Scientist: The target is a putative nucleic-acid-binding protein from Hoeflea, possibly a single domain of it: MKRLAVDTNNLVRLLVRDDSTQWDTARALFEANHVVLVLSVLLETEWVLRSRFDYGRETISSLFDALARTEMVELHEPERTERVLAAYRAGMDFADAVHVSGVRAGESFATFDKDLARRAGSHFKTVSVELAS

The starting design is an 83-residue minibinder: SKYSLAYLLIRALMQIPPKQLAALASKMGGEAENVEKNFKEFEESSEEILKKLSPEDKKEFKEFKKEYEKYKKEYEEAKKELQ

In silico complex, binder last:
């Protein structure tokens, strides 16, 4: 079975079901393949669902949690992605969670955003977060 | 992995209000069959899903199944009204 990374449009067609032909095509892709999810594609998908389809955080979080645990689906960076999903579910901006999740042990993350610094400290405990004044 | 594709698709489908889904299904040949196949496939997979879940996740999944049954009932009632 082929290992296939899918783009944002494939995910959106699958999850929104606003075009029945494209939905069928996206569904068939998932049925026939071992699907790999890249974190940057999830980042773009969250933005599309939120900005174009007015989906709320609870809805997007539940869809992504289900997607990540679906039988043919593999996360490209599973530990990093699960941390992002957990932080997002708890209220952190998705893009912020992605950025902080890329910071390695021994590195520091600098931000002007007090709320980001507080949330990152809560959800990414091995990351040293510095508030830039 | 814990979840079937059918489960993911049902979660996504339920973002459409059931009356709207029934209207879409009545307008497009074969769409009602696709929707109802998705219902059937989810229902067939739900016991296997439940076996794999932690106690906390089982509680949440059972709550979802109640919302699903309400949604399906509303869809079927709306579909009947359009015939």
């Amino acid at each position: 079975m082929k290992r296939l990374a899918v783009d944002t449009n494939n995910l959106v067609r699958l999850l929104v079901r606003d075009d029945s032909t494209q939905w069928d095509t996206a569904r068939a892709l998932f049925e026939a393949n071992h699907v790999v999810l890249v974190l940057s594609v999830l980042l773009e998908t969250e933005w599309v669902l939120r900005s174009r389809f007015d989906y709320g955080r609870e809805t997007i979080s539940s869809l992504f949690d289900a997607l990540a645990r679906t039988e043919m689906v593999e996360l490209h960076e599973p530990e990093r992605t699960e941390r992002v999903l957990a932080a997002y579910r708890a209220g952190m901006d998705f893009a912020d969670a992605v950025h902080v999740s890329g910071v390695r042990a021994g590195e520091s993350f600098a931000t002007f955003d007090k709320d980001l610094a507080r949330r990152a400290g809560s959800h990414f405990k091995t990351v040293s977060v510095e508030l830039a004044s | 992995s814990k979840y079937s594709l059918a489960y993911l698709l049902i979660r996504a489908l339920m973002q459409i209000p059931p009356k709207q889904l029934a209207a879409l299904a009545s307008k497009m040949g074969g769409e009602a069959e696709n929707v109802e196949k998705n219902f059937k496939e989810f229902e067939e997979s739900s016991e296997e899903i439940l076996k794999k879940l932690s106690p906390e996740d089982k509680k949440e999944f059972k709550e979802f199944k109640k919302e699903y049954e309400k949604y399906k009932k509303e869809y079927e009632e709306a579909k009947k009204e359009l015939q």

Where do they meet?

Colleague: The binder's first helix lies on a greasy patch that includes target L14, L15, F30, A66 and L67. Its N-terminal loop runs along target R69 to E71, and its third helix reaches target R17. All structures and binding changes here are computed, not measured.

Scientist: Take Y3I+E31I. Binder Y3 rests on target A66 and R69, and binder E31 forms a salt bridge with target R17. Which way does affinity shift?

Colleague: Downward, by prediction. I3 keeps the backbone hydrogen bonds to target R69 and E71, but I31 only grazes target S20. Losing either the ring or the bridge could be responsible.

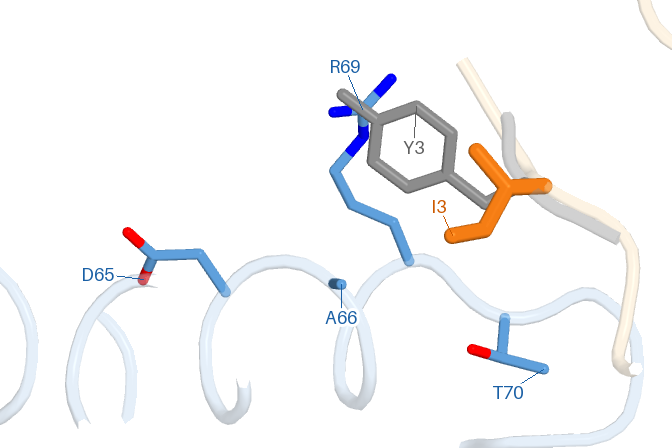
Y3I near target A66, R69 and T70, with the old side chain gray, the new one orange and target residues blue. Only one of the repeated predictions is pictured each time, with dashes for its possible hydrogen bonds; the text goes by what most predictions agree on, which may be fewer bonds.

Scientist: Next is L9F+M28A+N38I. Binder L9 contacts target L14, W23 and R27, M28 brushes target S20, and N38 hydrogen-bonds to target R17. Would this hold more firmly?

Colleague: No, far less firmly in the model. F9 trades target W23 for target E31, A28 loses contact, and I38 lies on target W23 and R27. Losing polar contact with target R17 may contribute.

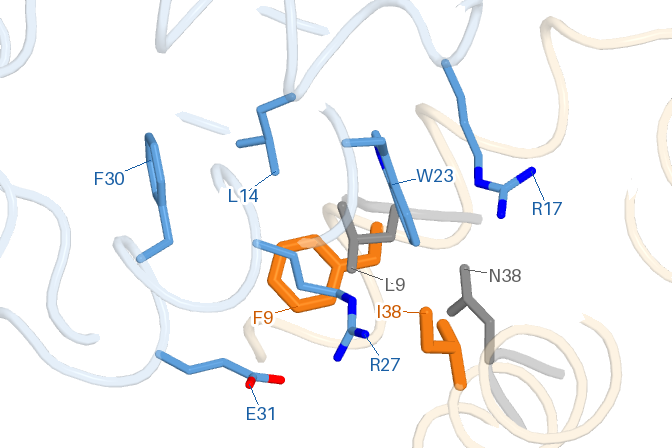
L9F and N38I amid target L14, R17, W23 and R27.

Scientist: S1K+Y3Q+L9W changes binder S1, which leans on target E71, plus Y3 and L9. Better or worse?

Colleague: Much worse, predictions say, with no reliable placement on the target. Both larger rings at binder position 9 come in failing mutants, so space there may be limited.

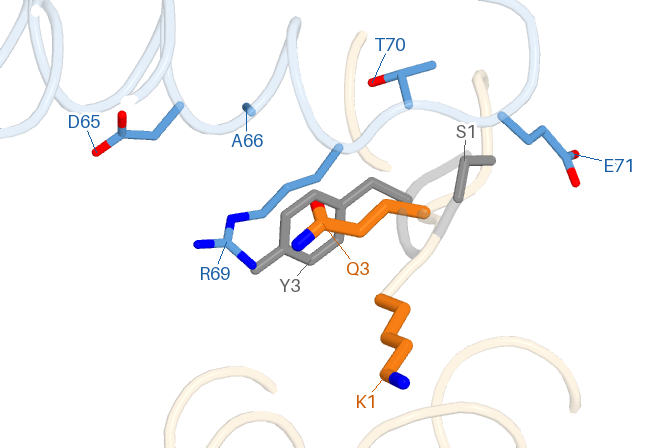
Y3Q and S1K beside target A66, R69 and E71.

Scientist: In Y3M+S4H+L5R, besides Y3, binder S4 skims target T70 and E71, and L5 sits against target F30, E31, T70 and M72. Could the hold tighten?

Colleague: No, a far looser hold is expected, and the binder finds no convincing position. Arginine plausibly suits those greasy phenylalanine and methionine neighbors poorly, though it isn't tested alone.

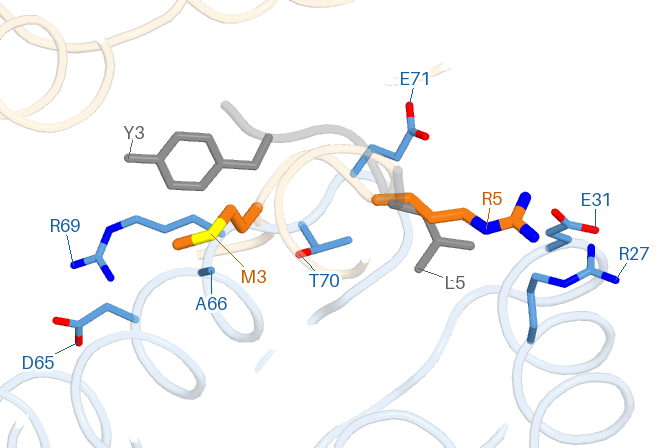
L5R and Y3M laid onto the earlier design's pose, near target R27, E31 and R69.

Scientist: What does L8F+N38S+E41I do? Binder L8 touches target L15, A66 and L67, N38 bonds to target R17, and E41 has no steady partner.

Colleague: Predicted binding strengthens, and all three replacements carry forward. F8 keeps leucine's neighbors and adds target T70, while S38 and I41 touch little or nothing. The ring may fill the hydrophobic patch more completely, but the credit is shared.

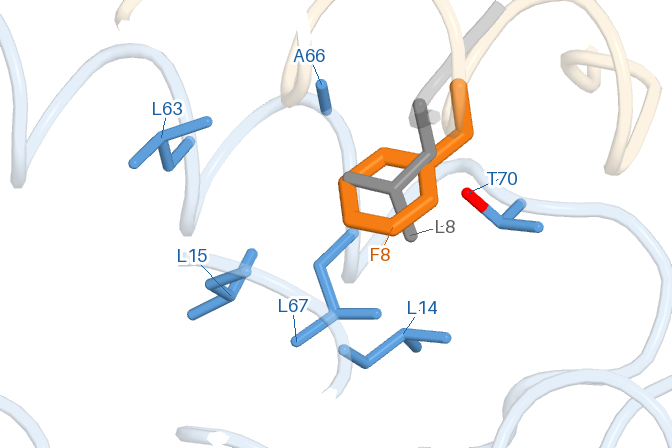
L8F among target L15, A66, L67 and T70.

Scientist: Now L13T+N34L. Binder L13 lies against target R17, while N34 touches target W23 and bonds to the backbone of target S20. Up or down?

Colleague: Neither; affinity is computed to stay about level, so we keep the previous design. T13 and the L34 backbone hydrogen-bond to target R17, perhaps offsetting binder M28's lost contacts with target D18 to S20.

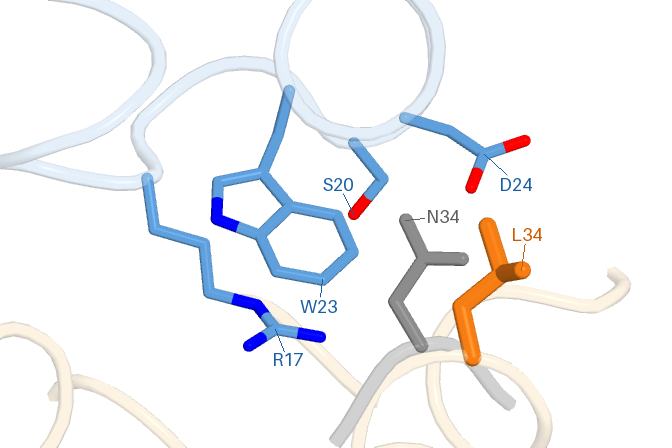
N34L near target R17, S20 and W23.

Scientist: F8W+Q15T+S38W alters binder F8 in its patch, Q15 on target T59 and L63, and S38, which grazes target R17 and W23. Is the grip firmer?

Colleague: No, the modelled grip is far weaker, with no dependable pose. Either tryptophan may be too bulky, and threonine has less reach than glutamine.

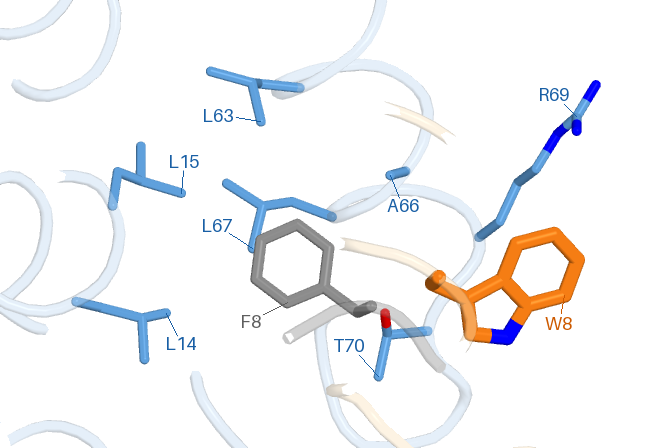
F8W with target L15, A66, L67 and T70.

Scientist: Consider Y3R+L5F+R11D. Binder Y3 now also has a side-chain hydrogen bond to target R69, L5 touches target F30, E31 and M72, and R11 touches target A66. How does it compare with the best design so far?

Colleague: About the same in prediction, so nothing is kept. F5 adds target L14 and R27, and D11 forms a salt bridge with target R69, but R3 brings a like charge near that arginine. Gains and losses may cancel.

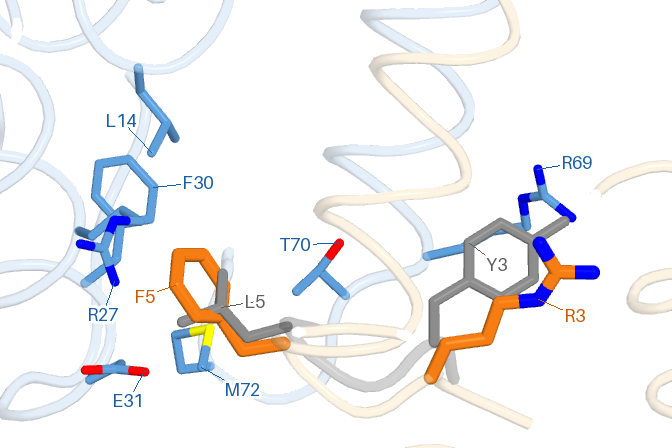
L5F and Y3R near target L14, F30, R69 and M72.

Scientist: Y3T+S4T replaces that tyrosine and binder S4, which hardly touches target T70 and E71. A tighter hold?

Colleague: No, a looser one is predicted. T3 retains the backbone bonds but loses the side-chain contacts with target A66 and R69, and T4 adds nothing. Backbone pairing alone seems insufficient.

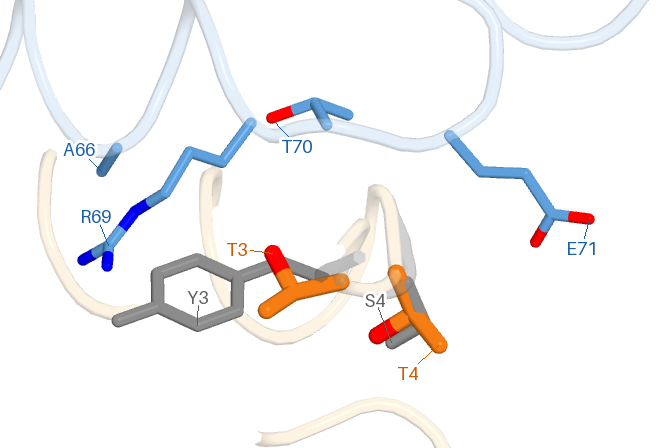
Y3T and S4T along target A66, R69, T70 and E71.

Scientist: What follows from S1N+E31R+S38T? Binder S1 has a backbone bond to target R69, E31 bridges to target R17, and S38 grazes that arginine.

Colleague: Computed binding weakens sharply. N1 loses its bond. R31 and T38 both hydrogen-bond to target R17, but arginine beside arginine may turn attraction into repulsion.

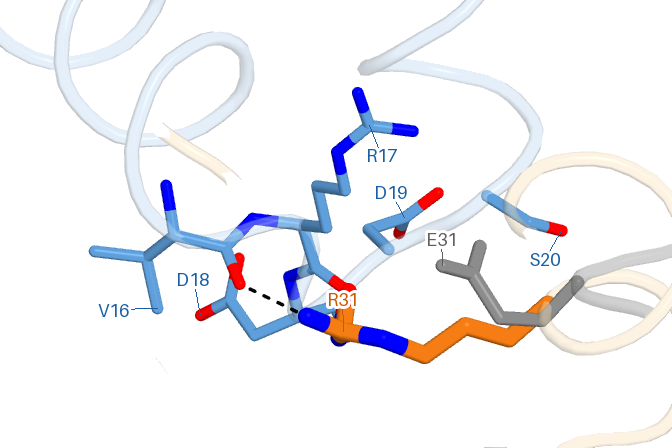
E31R beside target R17, D18 and D19.

Scientist: F8H+L9I+E31N changes binder F8 in its patch, L9 on target L14 and R27, and the bridging E31. Where does affinity go?

Colleague: Steeply down, the model suggests, and no trustworthy pose emerges. Polar histidine among leucines is one suspect of three.

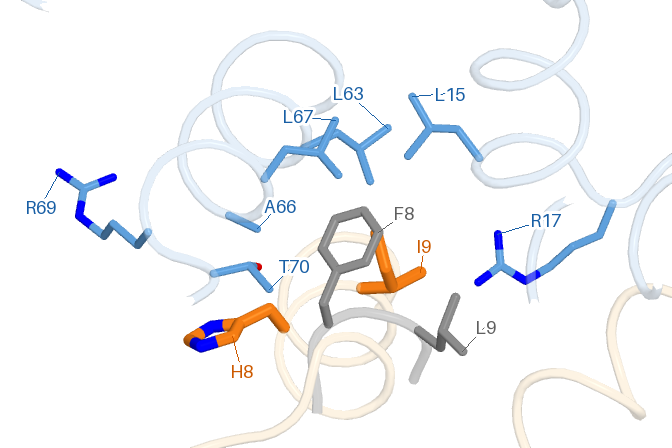
F8H and L9I near target L15, R17, A66 and L67.

Scientist: And F8H+M28H, where binder M28 lies along target D18, D19 and S20? Does it hold more firmly?

Colleague: No, it is expected to hold far less firmly, again without a settled position. F8H is common to both mutants, suggesting that this spot needs hydrophobicity and not merely a ring.

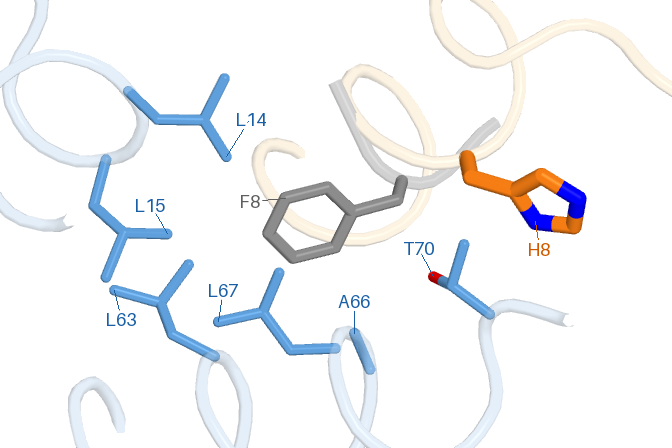
F8H facing target L15, A66, L67 and T70.

Scientist: L5F+E31I replaces binder L5, on target F30, E31 and M72, and binder E31, paired with target R17. Better or worse?

Colleague: Better, as predicted binding goes, and both replacements stay. F5 again extends to target L14 and R27, while I31 rests on target D18. The broader ring probably helps, and the salt bridge appears dispensable here, which casts suspicion on Y3I in the first mutant.

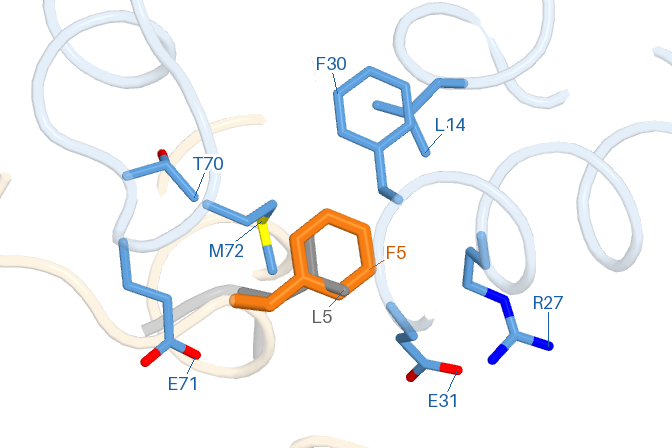
L5F among target L14, R27, F30, E31 and M72.

Scientist: Next, Y3I+A12S+M28N. Binder Y3 holds target A66 and R69, A12 grazes target R17 and L63, and M28 now contacts target D18 and F53. Could this tighten things?

Colleague: No, the modelled hold loosens. I3 lacks tyrosine's hydrogen bond to target R69, S12 remains marginal, and N28 gives up methionine's packing. Binder Q15 also loses its bonds to target T59 and S62, so there are several possible causes.

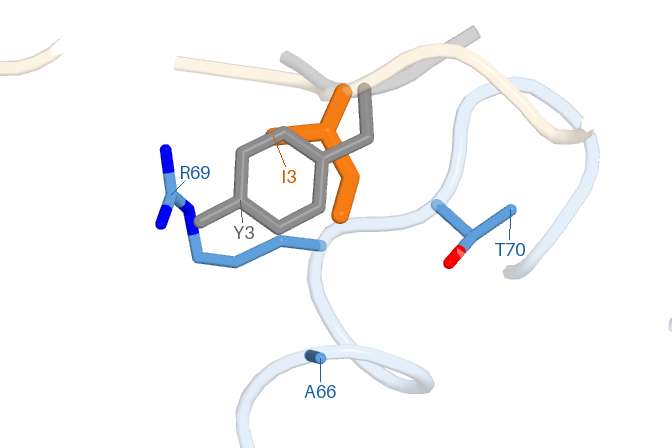
Y3I next to target A66, R69 and T70.

Scientist: What is the effect of L13I+G30N? Binder L13 leans on target R17, and G30 just reaches target R17, D18 and S20.

Colleague: Predicted binding becomes much weaker. I13 still touches target R17 and N30 bonds to target S20, but binder E33, N34 and K37 each lose a contact. A side chain in glycine's place may push the third helix away.

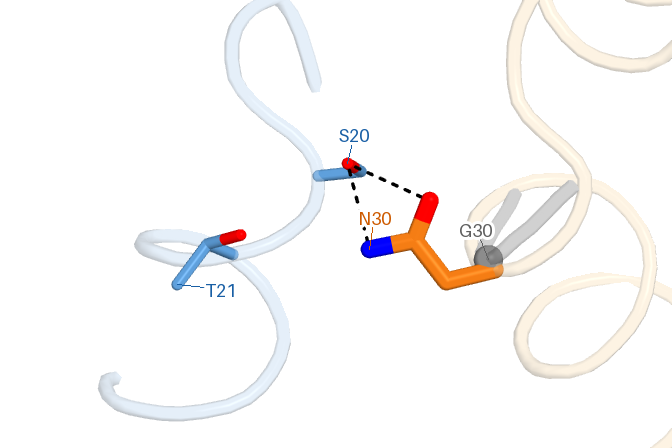
G30N near target S20 and T21, with the old binder laid onto the new pose.

Scientist: Y3I+I10V+L13I combines replacements at Y3 and L13 with one at binder I10, which has no steady target contact. Which direction?

Colleague: Far downward, by computation. I13 keeps its contact and V10 makes none, while binder Y3, L9 and Q15 lose hydrogen bonds. L13I recurs in large drops, yet similarly branched threonine was tolerated alongside N34L, and the contacts don't explain the difference.

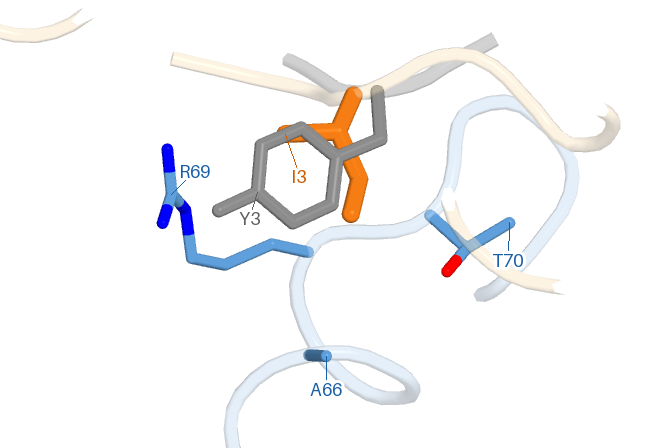
Y3I facing target A66, R69 and T70.

Scientist: Y3I+K65L pairs the tyrosine replacement with one at binder K65, which has no steady partner. Firmer?

Colleague: No, less firm in prediction. L65 makes no contact either, while the side-chain bond to target R69 and binder Q15's bonds disappear again. This points most clearly to Y3I, although an indirect effect of K65L remains possible.

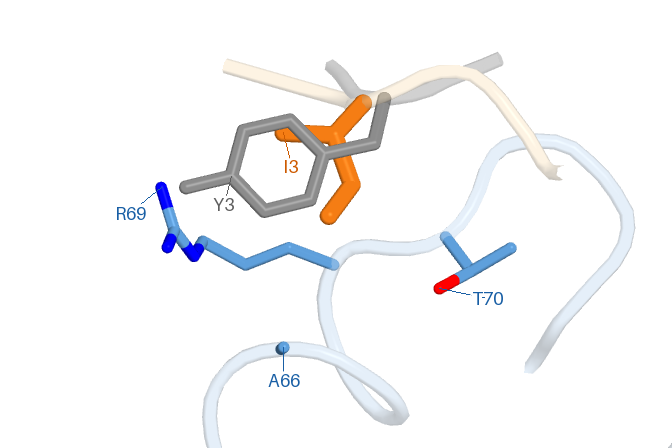
Y3I alongside target A66, R69 and T70.

Scientist: In S1P+Y3F+N34A, binder S1 grazes target R69, Y3 bonds to it, and N34 touches target W23 and bonds to the backbone of target R17 and D19. How does it rank?

Colleague: Far below the best design so far in expected binding. P1 still hardly touches. F3 and A34 keep their packing but lose the side-chain hydrogen bonds. Those losses may matter, though N34L was tolerated earlier when it gained a backbone bond.

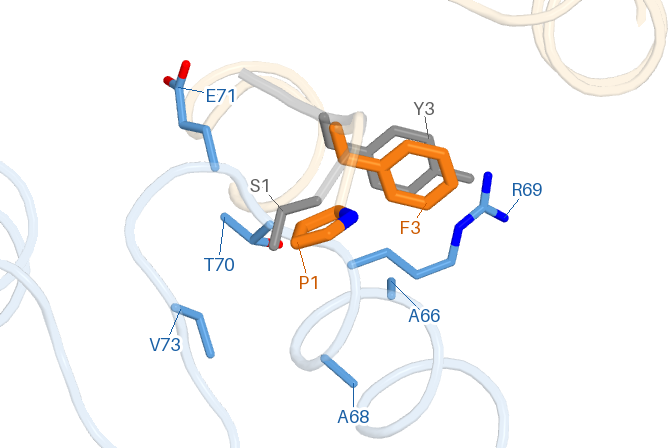
Y3F and S1P near target A66, R69 and E71.

Scientist: Which design is best overall?

Colleague: The one carrying L5F+L8F+E31I+N38S+E41I, predicted to bind better than the start: SKYSFAYFLIRALMQIPPKQLAALASKMGGIAENVEKSFKIFEESSEEILKKLSPEDKKEFKEFKKEYEKYKKEYEEAKKELQ

In its confidently modelled interface, binder S38 bonds to target R17 and I41 rests on target W23.

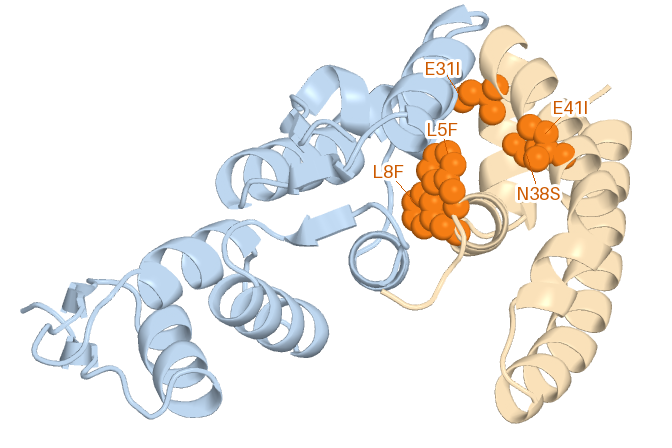
The final complex, target pale blue and binder pale orange, with side chains that differ from the start as orange spheres.

Scientist: So what does this target want?

Colleague: The predictions favor phenylalanine at binder positions 5 and 8, covering the hydrophobic surface around target F30, M72, A66 and L67. They favor tyrosine at 3, which both packs against and hydrogen-bonds to target R69, with backbone pairing to target R69 and E71. The best design also keeps L9 and L13, Q15 for target T59 and S62, and M28, G30 and polar N34 near the target's R17 loop, where binder position 31 needs no acid.

They disfavor arginine at binder positions 5 or 31, histidine or tryptophan at 8, large rings at 9, and isoleucine at 3 or 13. Every mutant changes several residues, so these preferences remain inferences.